# Mutations in a nanobody directed at a Saccharothrix anti-sigma factor

The target is an anti-sigma regulatory factor (Ser/Thr protein kinase) from Saccharothrix.

Target sequence: MSAGHDGAAFDAGYDTAVLVVRDDGILWRKTTWLWLRERMHGWPVHDVLRVELVVAELLDNAQRYGLPRYVVELVLDRHAEILTIRVRNRAPRSGAGWPRAAGLAIVEALSEQWGVVAMGNSTTVWAKMRFAAV

Starting nanobody, numbered sequentially rather than by an antibody scheme: DVQLVESGGGLVQPGGSLRLSCAASGFTEDIGLMGWFRQAPGKEREFIGAIFPDTGWEFYAVSVKGRFTISRDNSKNTLYLQMNSLRPEDTAVYYCAAAPWGVPNFSNLYYWGQGTLVTVSS

A model of the two together, with the target as the first chain:
């Protein structure tokens, strides 16, 4: 396993995972995909694919409307059976928001809640997704 | 040579129903995600709903939830969109889209059909 420096898989008892993406080239998507697969080891395949799709849409929007670097954070609340996904980017100086596009509708369709938080020089887009416990 | 061909569009009265079809061919890899989008004149393309073919799990845009249903032929070659309780606002060109397995969804690369027009008008 190409285990990351930020911890082990959720099925080993960890509740958080963080990936820092400094580069918006094509390799970041493969790196993110492999990272998700490692963290969600033992999860049903279709749950992994739903998370991958949401993470991909959030990162795509961050790259389109924000500035590097990008931070992907997953936080698992085992009791509530909720996975929270956060994608943070540096905000452009003009304060560009997330426009209504196909990616937003997909995130909205797949999550219980989602939102945007702007704080200082950063923007975080987050989504909460319900899953059965692994 | 990947092709998606939509059919079933036409004129329908408000409150009516219509079923669209999307025939998929030429995929050398399994299809990982299939979905429907629409584009009204002067508007951006809008997500409607999608299905993960391997599991049959469906999800829908809030705007159509409860009115539209996606289904797929067990042969995996045809995707359907059942549209009920149609409104004039549903008037658009409807597009089928698919993403193959084995290639992660980098940059939302989808194969697209040419579209079928649905007009909801009295």
């Amino acid at each position: 396993m190409s285990a990351g420096h930020d911890g082990a898989a959720f099925d080993a008892g960890y509740d958080t995972a963080v990936l820092v993406v400094r580069d918006d080239g094509i390799l970041w998507r493969k790196t993110t995909w492999l990272w998700l697969r490692e963290r969600m080891h033992g999860w049903p395949v279709h749950d992994v694919l739903r998370v991958e799709l949401v993470v991909a849409e959030l990162l795509d929007n961050a790259q389109r409307y924000g500035l590097p670097r990008y931070v992907v954070e997953l936080v698992l609340d085992r009791h509530a059976e909720i996975l929270t996904i956060r994608v943070r980017n540096r905000a452009p100086r003009s304060g560009a928001g997330w426009p209504r596009a196909a990616g937003l509708a997909i995130v909205e369709a797949l999550s219980e809640q989602w939102g945007v938080v702007a704080m200082g020089n950063s923007t975080t887009v987050w989504a909460k997704m319900r899953f059965a416990a692994v | 040579d990947v092709q998606l061909v939509e059919s079933g569009g036409g004129l329908v009265q408000p409150g009516g129903s219509l079923r669209l079809s999307c025939a998929a061919s030429g995929f050398t890899e399994d299809i990982g995600l299939m979905g429907w989008f629409r584009q009204a004149p002067g508007k951006e393309r809008e997500f409607i709903g999608a299905i993960f073919p391997d599991t049959g799990w469906e999800f829908y845009a809030v705007s159509v939830k409860g009115r539209f249903t996606i289904s797929r032929d067990n042969s995996k070659n045809t995707l359907y969109l059942q549209m009920n309780s149609l409104r004039p606002e549903d008037t658009a060109v409807y597009y089928c889209a698919a993403a193959p397995w084995g290639v992660p969804n980098f940059s939302n690369l989808y194969y697209w059909g040419q579209g079928t027009l649905v007009t909801v008008s009295s």

All structures and binding outcomes here are computed predictions, not measurements.

## 1. Asn108Ser

Asn108Ser, in the binder's CDR3, is predicted to be neutral. The asparagine grazes target Asp60, whereas the shorter serine forms a hydrogen bond with target Arg29. The new bond brings no evident gain, and the starting design remains the incumbent, the best so far and the parent of the next mutant.

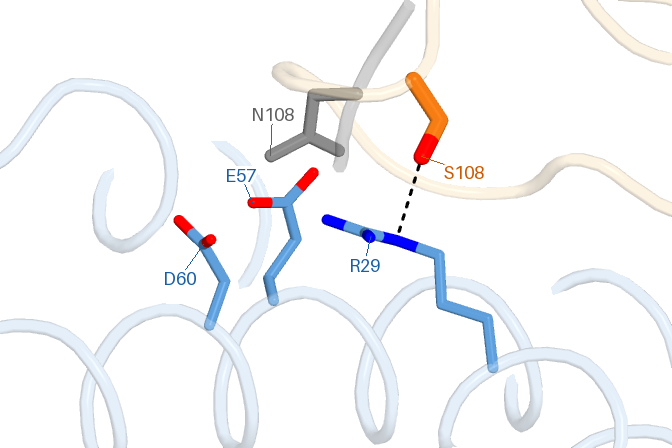
Asn108Ser, with the old side chain in gray, the new in orange, and target Arg29, Glu57 and Asp60 in blue. Dashes in these pictures mark polar contacts in a single prediction; the description keeps to bonds found in a majority of the models.

## 2. Phe59Val+Asn105Trp+Ser107Glu

Phe59Val+Asn105Trp+Ser107Glu is predicted to impair binding severely. In the incumbent, CDR2 Phe59 rests on target Leu53 and Leu110, while in CDR3 Asn105 makes only glancing contacts and Ser107 no lasting ones. The mutant cannot be placed reliably, so lost hydrophobic packing at position 59 is only one possible cause.

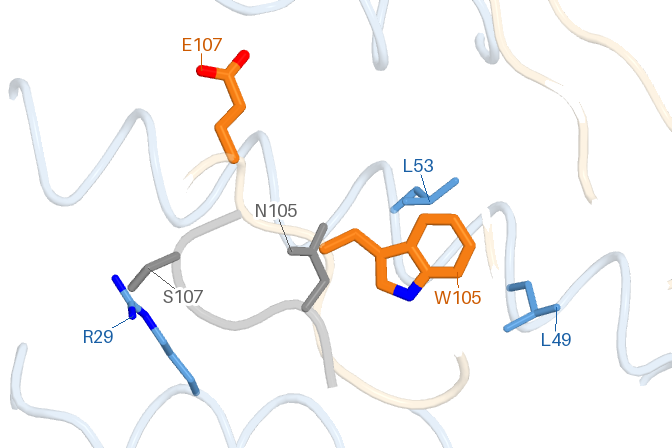
Asn105Trp and Ser107Glu, with target Arg29, Leu49 and Leu53.

## 3. Pro104Phe+Phe106Glu

The CDR3 mutant Pro104Phe+Phe106Glu ranks worse than the incumbent. Neither original residue holds a stable contact, yet the new Phe104 packs against target Arg29 and Trp33, and the new Glu106 forms a salt bridge with that arginine. These apparent gains leave the result unexplained.

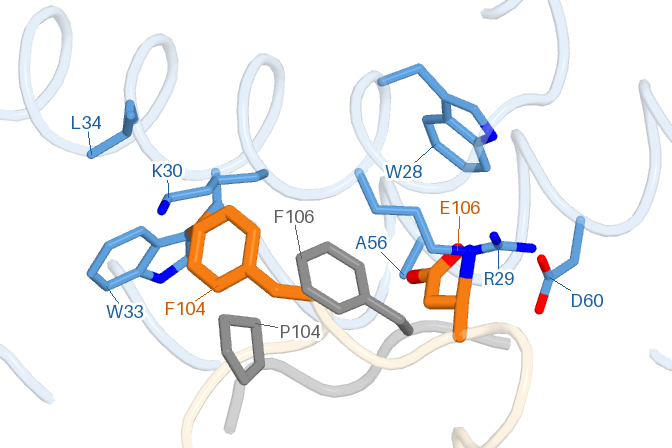
Pro104Phe+Phe106Glu among target residues including Arg29, Trp33 and Asp60.

## 4. Ser107Gly

Ser107Gly is predicted to be tolerated, without displacing the incumbent. This CDR3 serine has no regular partner, and the glycine only brushes target Glu57 and Asp60, suggesting that the side chain contributes little.

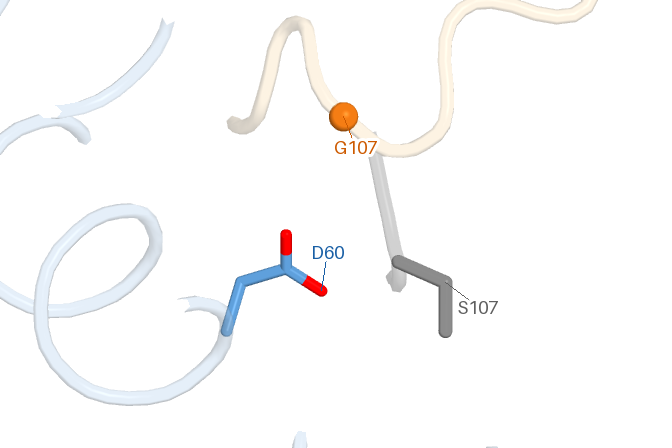
Ser107Gly and target Asp60, with the old binder superposed on the new pose.

## 5. Phe52Val+Phe106Gln+Asn108His

With Phe52Val+Phe106Gln+Asn108His, the nanobody is predicted to bind worse. CDR2 Phe52 lies against target Leu49, which the smaller valine scarcely reaches. In CDR3, Gln106 skims a mostly polar patch and His108 finds no partner. Binder Trp57 and Pro104 take up packing on target Leu53 as binder Leu33 loses it, and Trp57 also reaches target Leu49. This rearrangement may compensate poorly for the missing ring, although no mutation is isolated.

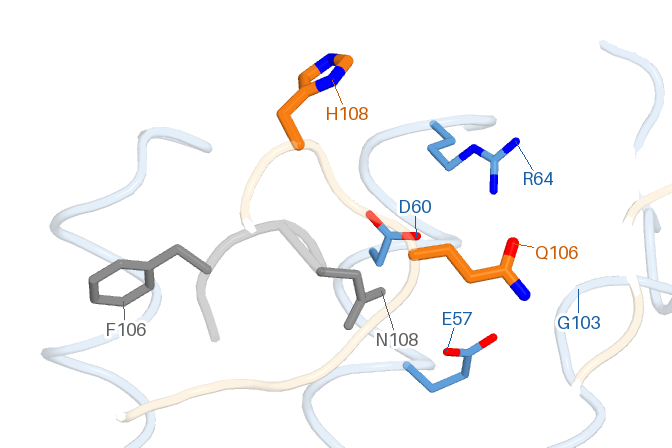
Phe106Gln and Asn108His with target Glu57, Asp60, Arg64 and Gly103, the old binder superposed on the new pose.

## 6. Leu33Asp+Trp57Arg+Ser107Asn

Leu33Asp+Trp57Arg+Ser107Asn is predicted to be highly damaging. In the incumbent, CDR1 Leu33 meets target Leu53, CDR2 Trp57 covers target His46, Arg50 and Leu110, and binder Ser107 is unengaged. No dependable pose emerges for the mutant. A carboxylate beside leucine and an arginine facing another arginine are both plausible liabilities.

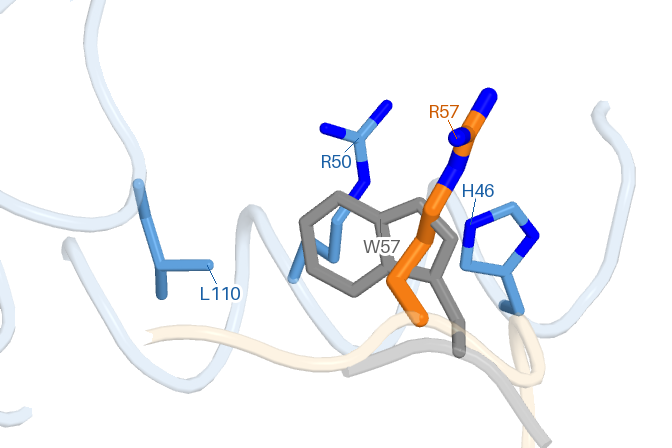
Trp57Arg overlaid on the earlier design's pose, with target His46, Arg50 and Leu110.

## 7. Asp54Glu+Leu109Tyr

Asp54Glu+Leu109Tyr is predicted to improve binding and becomes the incumbent. CDR2 Asp54 has no persistent contact, while the longer glutamate just reaches target Val45 and Leu49. CDR3 position 109 stays unengaged with either side chain, so the contacts do little to explain the gain.

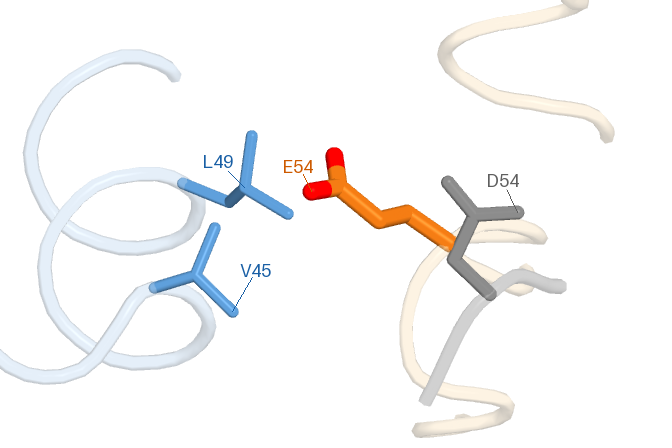
Asp54Glu, with target Val45 and Leu49.

## 8. Phe52Ala+Phe59Tyr+Pro104Ile

The mutant Phe52Ala+Phe59Tyr+Pro104Ile ranks far worse. The incumbent's Phe52 lies across target Leu49, Arg50 and Leu53, its Phe59 meets target Leu53 and Leu110, and its Pro104 touches only lightly. Alanine removes a ring, and tyrosine brings a hydroxyl toward a nonpolar surface. Either could be costly, but the mutant's placement is too uncertain to tell.

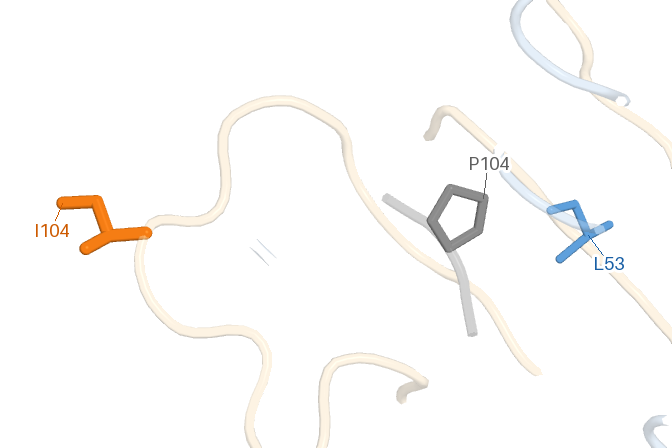
Pro104Ile overlaid on the earlier design's pose, with target Leu53.

## 9. Trp57Leu+Phe59Met

Trp57Leu+Phe59Met, in CDR2, is predicted to be deleterious. Methionine keeps the phenylalanine's contacts with target Leu53 and Leu110, but leucine exchanges the tryptophan's partners, target Arg50 and Leu110, for His46. Binder Leu33 also loses target Leu53, and binder Phe52 loses target Arg50, which suggests a general loosening of this patch.

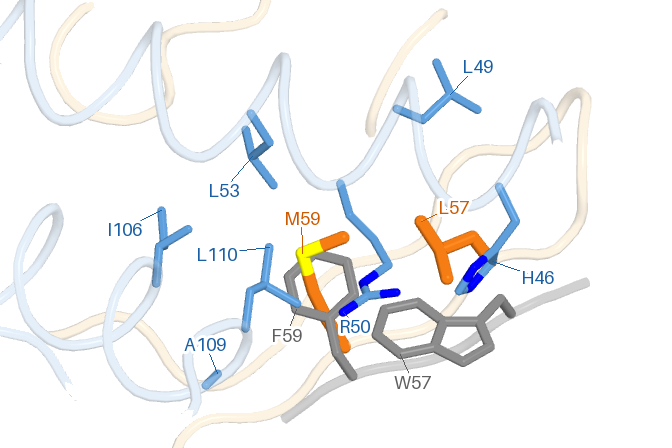
Trp57Leu+Phe59Met among target residues including His46, Arg50, Leu53 and Leu110.

## 10. Asp30Ser+Val103Ser+Pro104Leu

Asp30Ser+Val103Ser+Pro104Leu ranks about level with the incumbent and is not retained. CDR1 position 30 has no stable contact either way. In CDR3, position 103 gives up a faint contact with target Arg29, and Leu104 grazes target Trp33, Glu52 and Ala56 where proline grazed Leu53 and Ala56. All three positions appear peripheral in this pose.

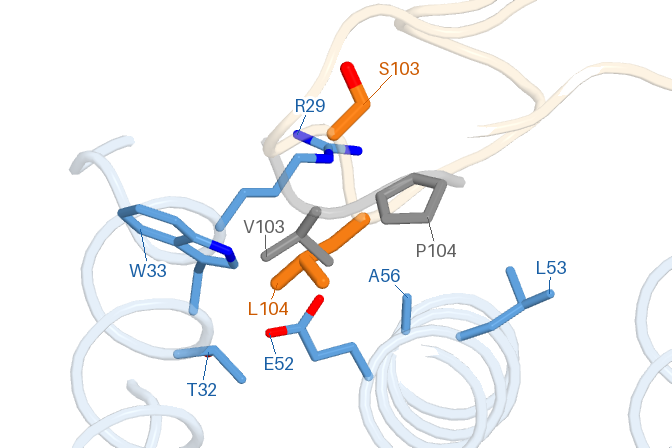
Val103Ser and Pro104Leu among target residues including Arg29, Trp33, Glu52 and Ala56.

## 11. Trp57Glu

The single mutation Trp57Glu is predicted to be advantageous and is carried forward. Tryptophan packs against target Arg50 and Leu110, whereas glutamate lies against target His46 and Arg50. An acidic side chain probably complements this basic site better, a reading consistent with the poorer ranks of the combinations that put arginine or leucine here.

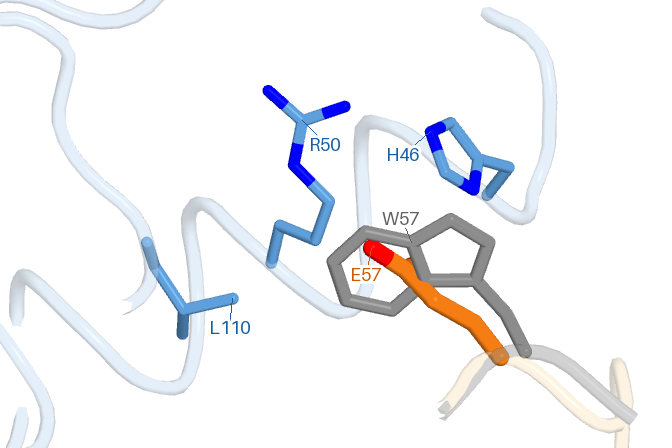
Trp57Glu, with target His46, Arg50 and Leu110.

## 12. Ala99Leu+Asn105Ser+Asn108Ser

Ala99Leu+Asn105Ser+Asn108Ser, all in CDR3, is predicted to be beneficial and gives the new incumbent. Where Asn105 only brushes target Ala56 and Glu57, Ser105 sits against target Glu52 and hydrogen-bonds to it. Binder positions 99 and 108 acquire light contacts, the former with target Leu49 and Leu53, the latter with target Arg29.

The pose also shifts. Framework Glu44 gains a salt bridge with target Arg64, binder Trp101 reaches target Val45, and binder Phe59 trades target Leu53 for Ala109. Pairing a hydroxyl with a carboxylate is an attractive explanation, but its effect cannot be separated from the other mutations or the shift.

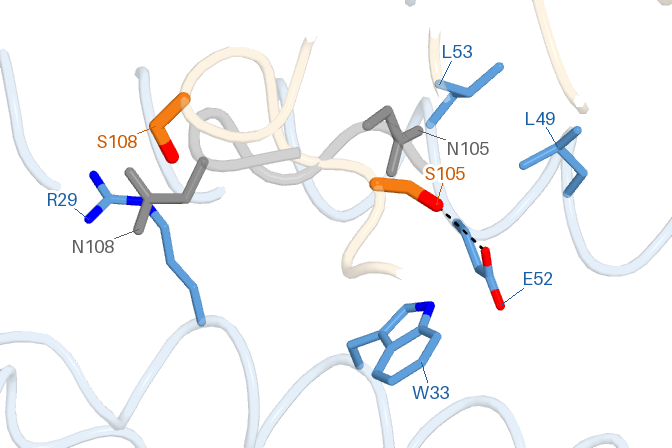
Asn105Ser and Asn108Ser with target residues including Arg29 and Glu52, the old binder superposed on the new pose.

## 13. Phe59Gly+Tyr110Val

A nanobody carrying Phe59Gly+Tyr110Val is predicted to bind much worse. The incumbent's Phe59 covers target Ile106, Ala109 and Leu110, but the mutant adopts a different pose in which glycine merely skims target His46 and Leu49. CDR3 position 110 loses its slight contacts with target Leu53 and Ile106. Removing the phenyl ring may release a hydrophobic anchor.

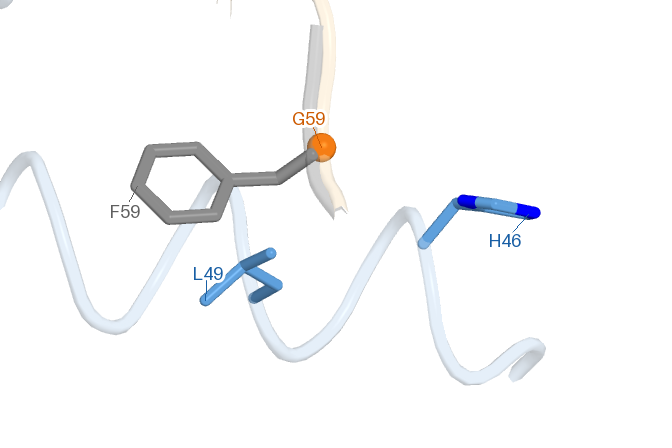
Phe59Gly with target His46 and Leu49, the old binder superposed on the new pose.

## 14. Glu57Asp+Phe59Leu+Phe106Trp

Glu57Asp+Phe59Leu+Phe106Trp is predicted to be strongly deleterious. Aspartate preserves the salt bridge that binder Glu57 now makes with target Arg50, but leucine at position 59 loses target Ile106. Binder Phe106 by this stage nestles among target Trp28, Arg29, Ala56, Leu59 and Asp60, and tryptophan exchanges the last two for Thr32 and Trp33. Although binder Trp101 gains target His46, these conservative mutations together seem to spoil the fit.

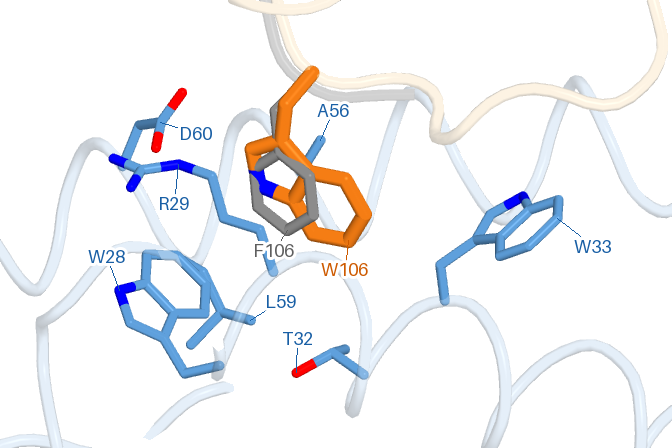
Phe106Trp, with target Trp28, Arg29, Thr32, Trp33, Ala56, Leu59 and Asp60.

## 15. Phe106Met

On its own, Phe106Met is predicted to impair binding. Methionine keeps target Arg29 and Ala56 but leaves Trp28, Leu59 and Asp60 for Thr32, Trp33, Leu36 and Val55. Binder Pro104 and Tyr109 lose target Lys30 and Arg29 respectively, while binder Trp101 gains target Val48. The rigid phenyl ring may both fit its site and position the surrounding loop better than a flexible chain.

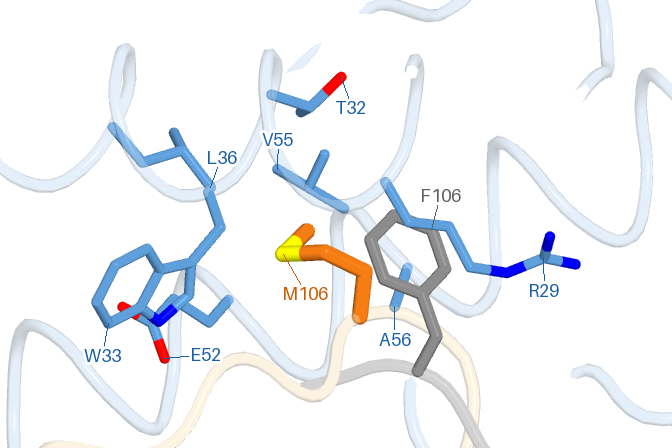
Phe106Met among target residues including Arg29, Trp33, Leu36 and Ala56.

## 16. Pro104Leu+Ser105Ile+Tyr110Leu

Pro104Leu+Ser105Ile+Tyr110Leu ranks much worse than the incumbent. Leu104 retains the proline's packing against target Lys30 and Trp33, but Ile105 loses the hydrogen bond to target Glu52, and binder position 110 loses its faint contacts. Binder Phe106 moves off target Trp28, Leu59 and Asp60 onto Trp33. Losing the serine hydroxyl may unsettle the loop, though the other mutations could contribute.

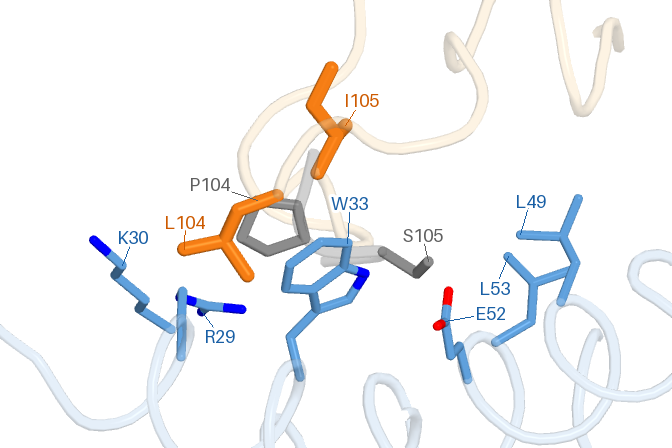
Pro104Leu and Ser105Ile among target residues including Lys30, Trp33 and Glu52.

## What the predictions favor

The best design is mutant 12, which carries Asp54Glu+Trp57Glu+Ala99Leu+Asn105Ser+Asn108Ser+Leu109Tyr. It ranks far better than the start, and its interface is predicted with confidence.

Final sequence: DVQLVESGGGLVQPGGSLRLSCAASGFTEDIGLMGWFRQAPGKEREFIGAIFPETGEEFYAVSVKGRFTISRDNSKNTLYLQMNSLRPEDTAVYYCAALPWGVPSFSSYYYWGQGTLVTVSS

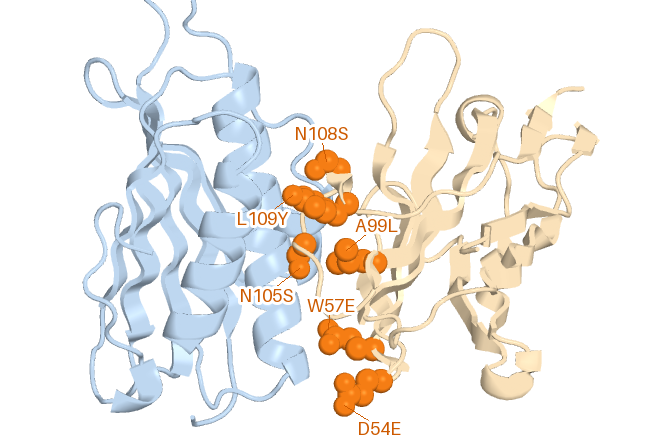
The final complex, with the target in pale blue, the binder in pale orange and side chains that differ from the start as orange spheres.

The predictions favor hydrophobic, largely aromatic side chains against the target's helices. Binder Leu33, Phe52 and Trp101 cover the surface around target Leu49 and Leu53, while binder Phe47 and Phe59 cover target Ala105, Ile106, Ala109 and Leu110. In the final pose, binder position 106 prefers phenylalanine to methionine, with the ring against target Trp28 and Leu59.

Around this core, they favor matched polar groups, most clearly glutamate at binder position 57 facing target Arg50. Binder Ser105 against target Glu52 and binder Glu44 against target Arg64 fit the same pattern, though neither is tested alone.

They disfavor combinations that replace binder Phe59, shrink Phe52, remove the Ser105 hydroxyl, or put aspartate at 33 together with arginine at 57. New contacts alone do not ensure better predicted binding, and the preferred design keeps its phenylalanines while adding polar partners beside them.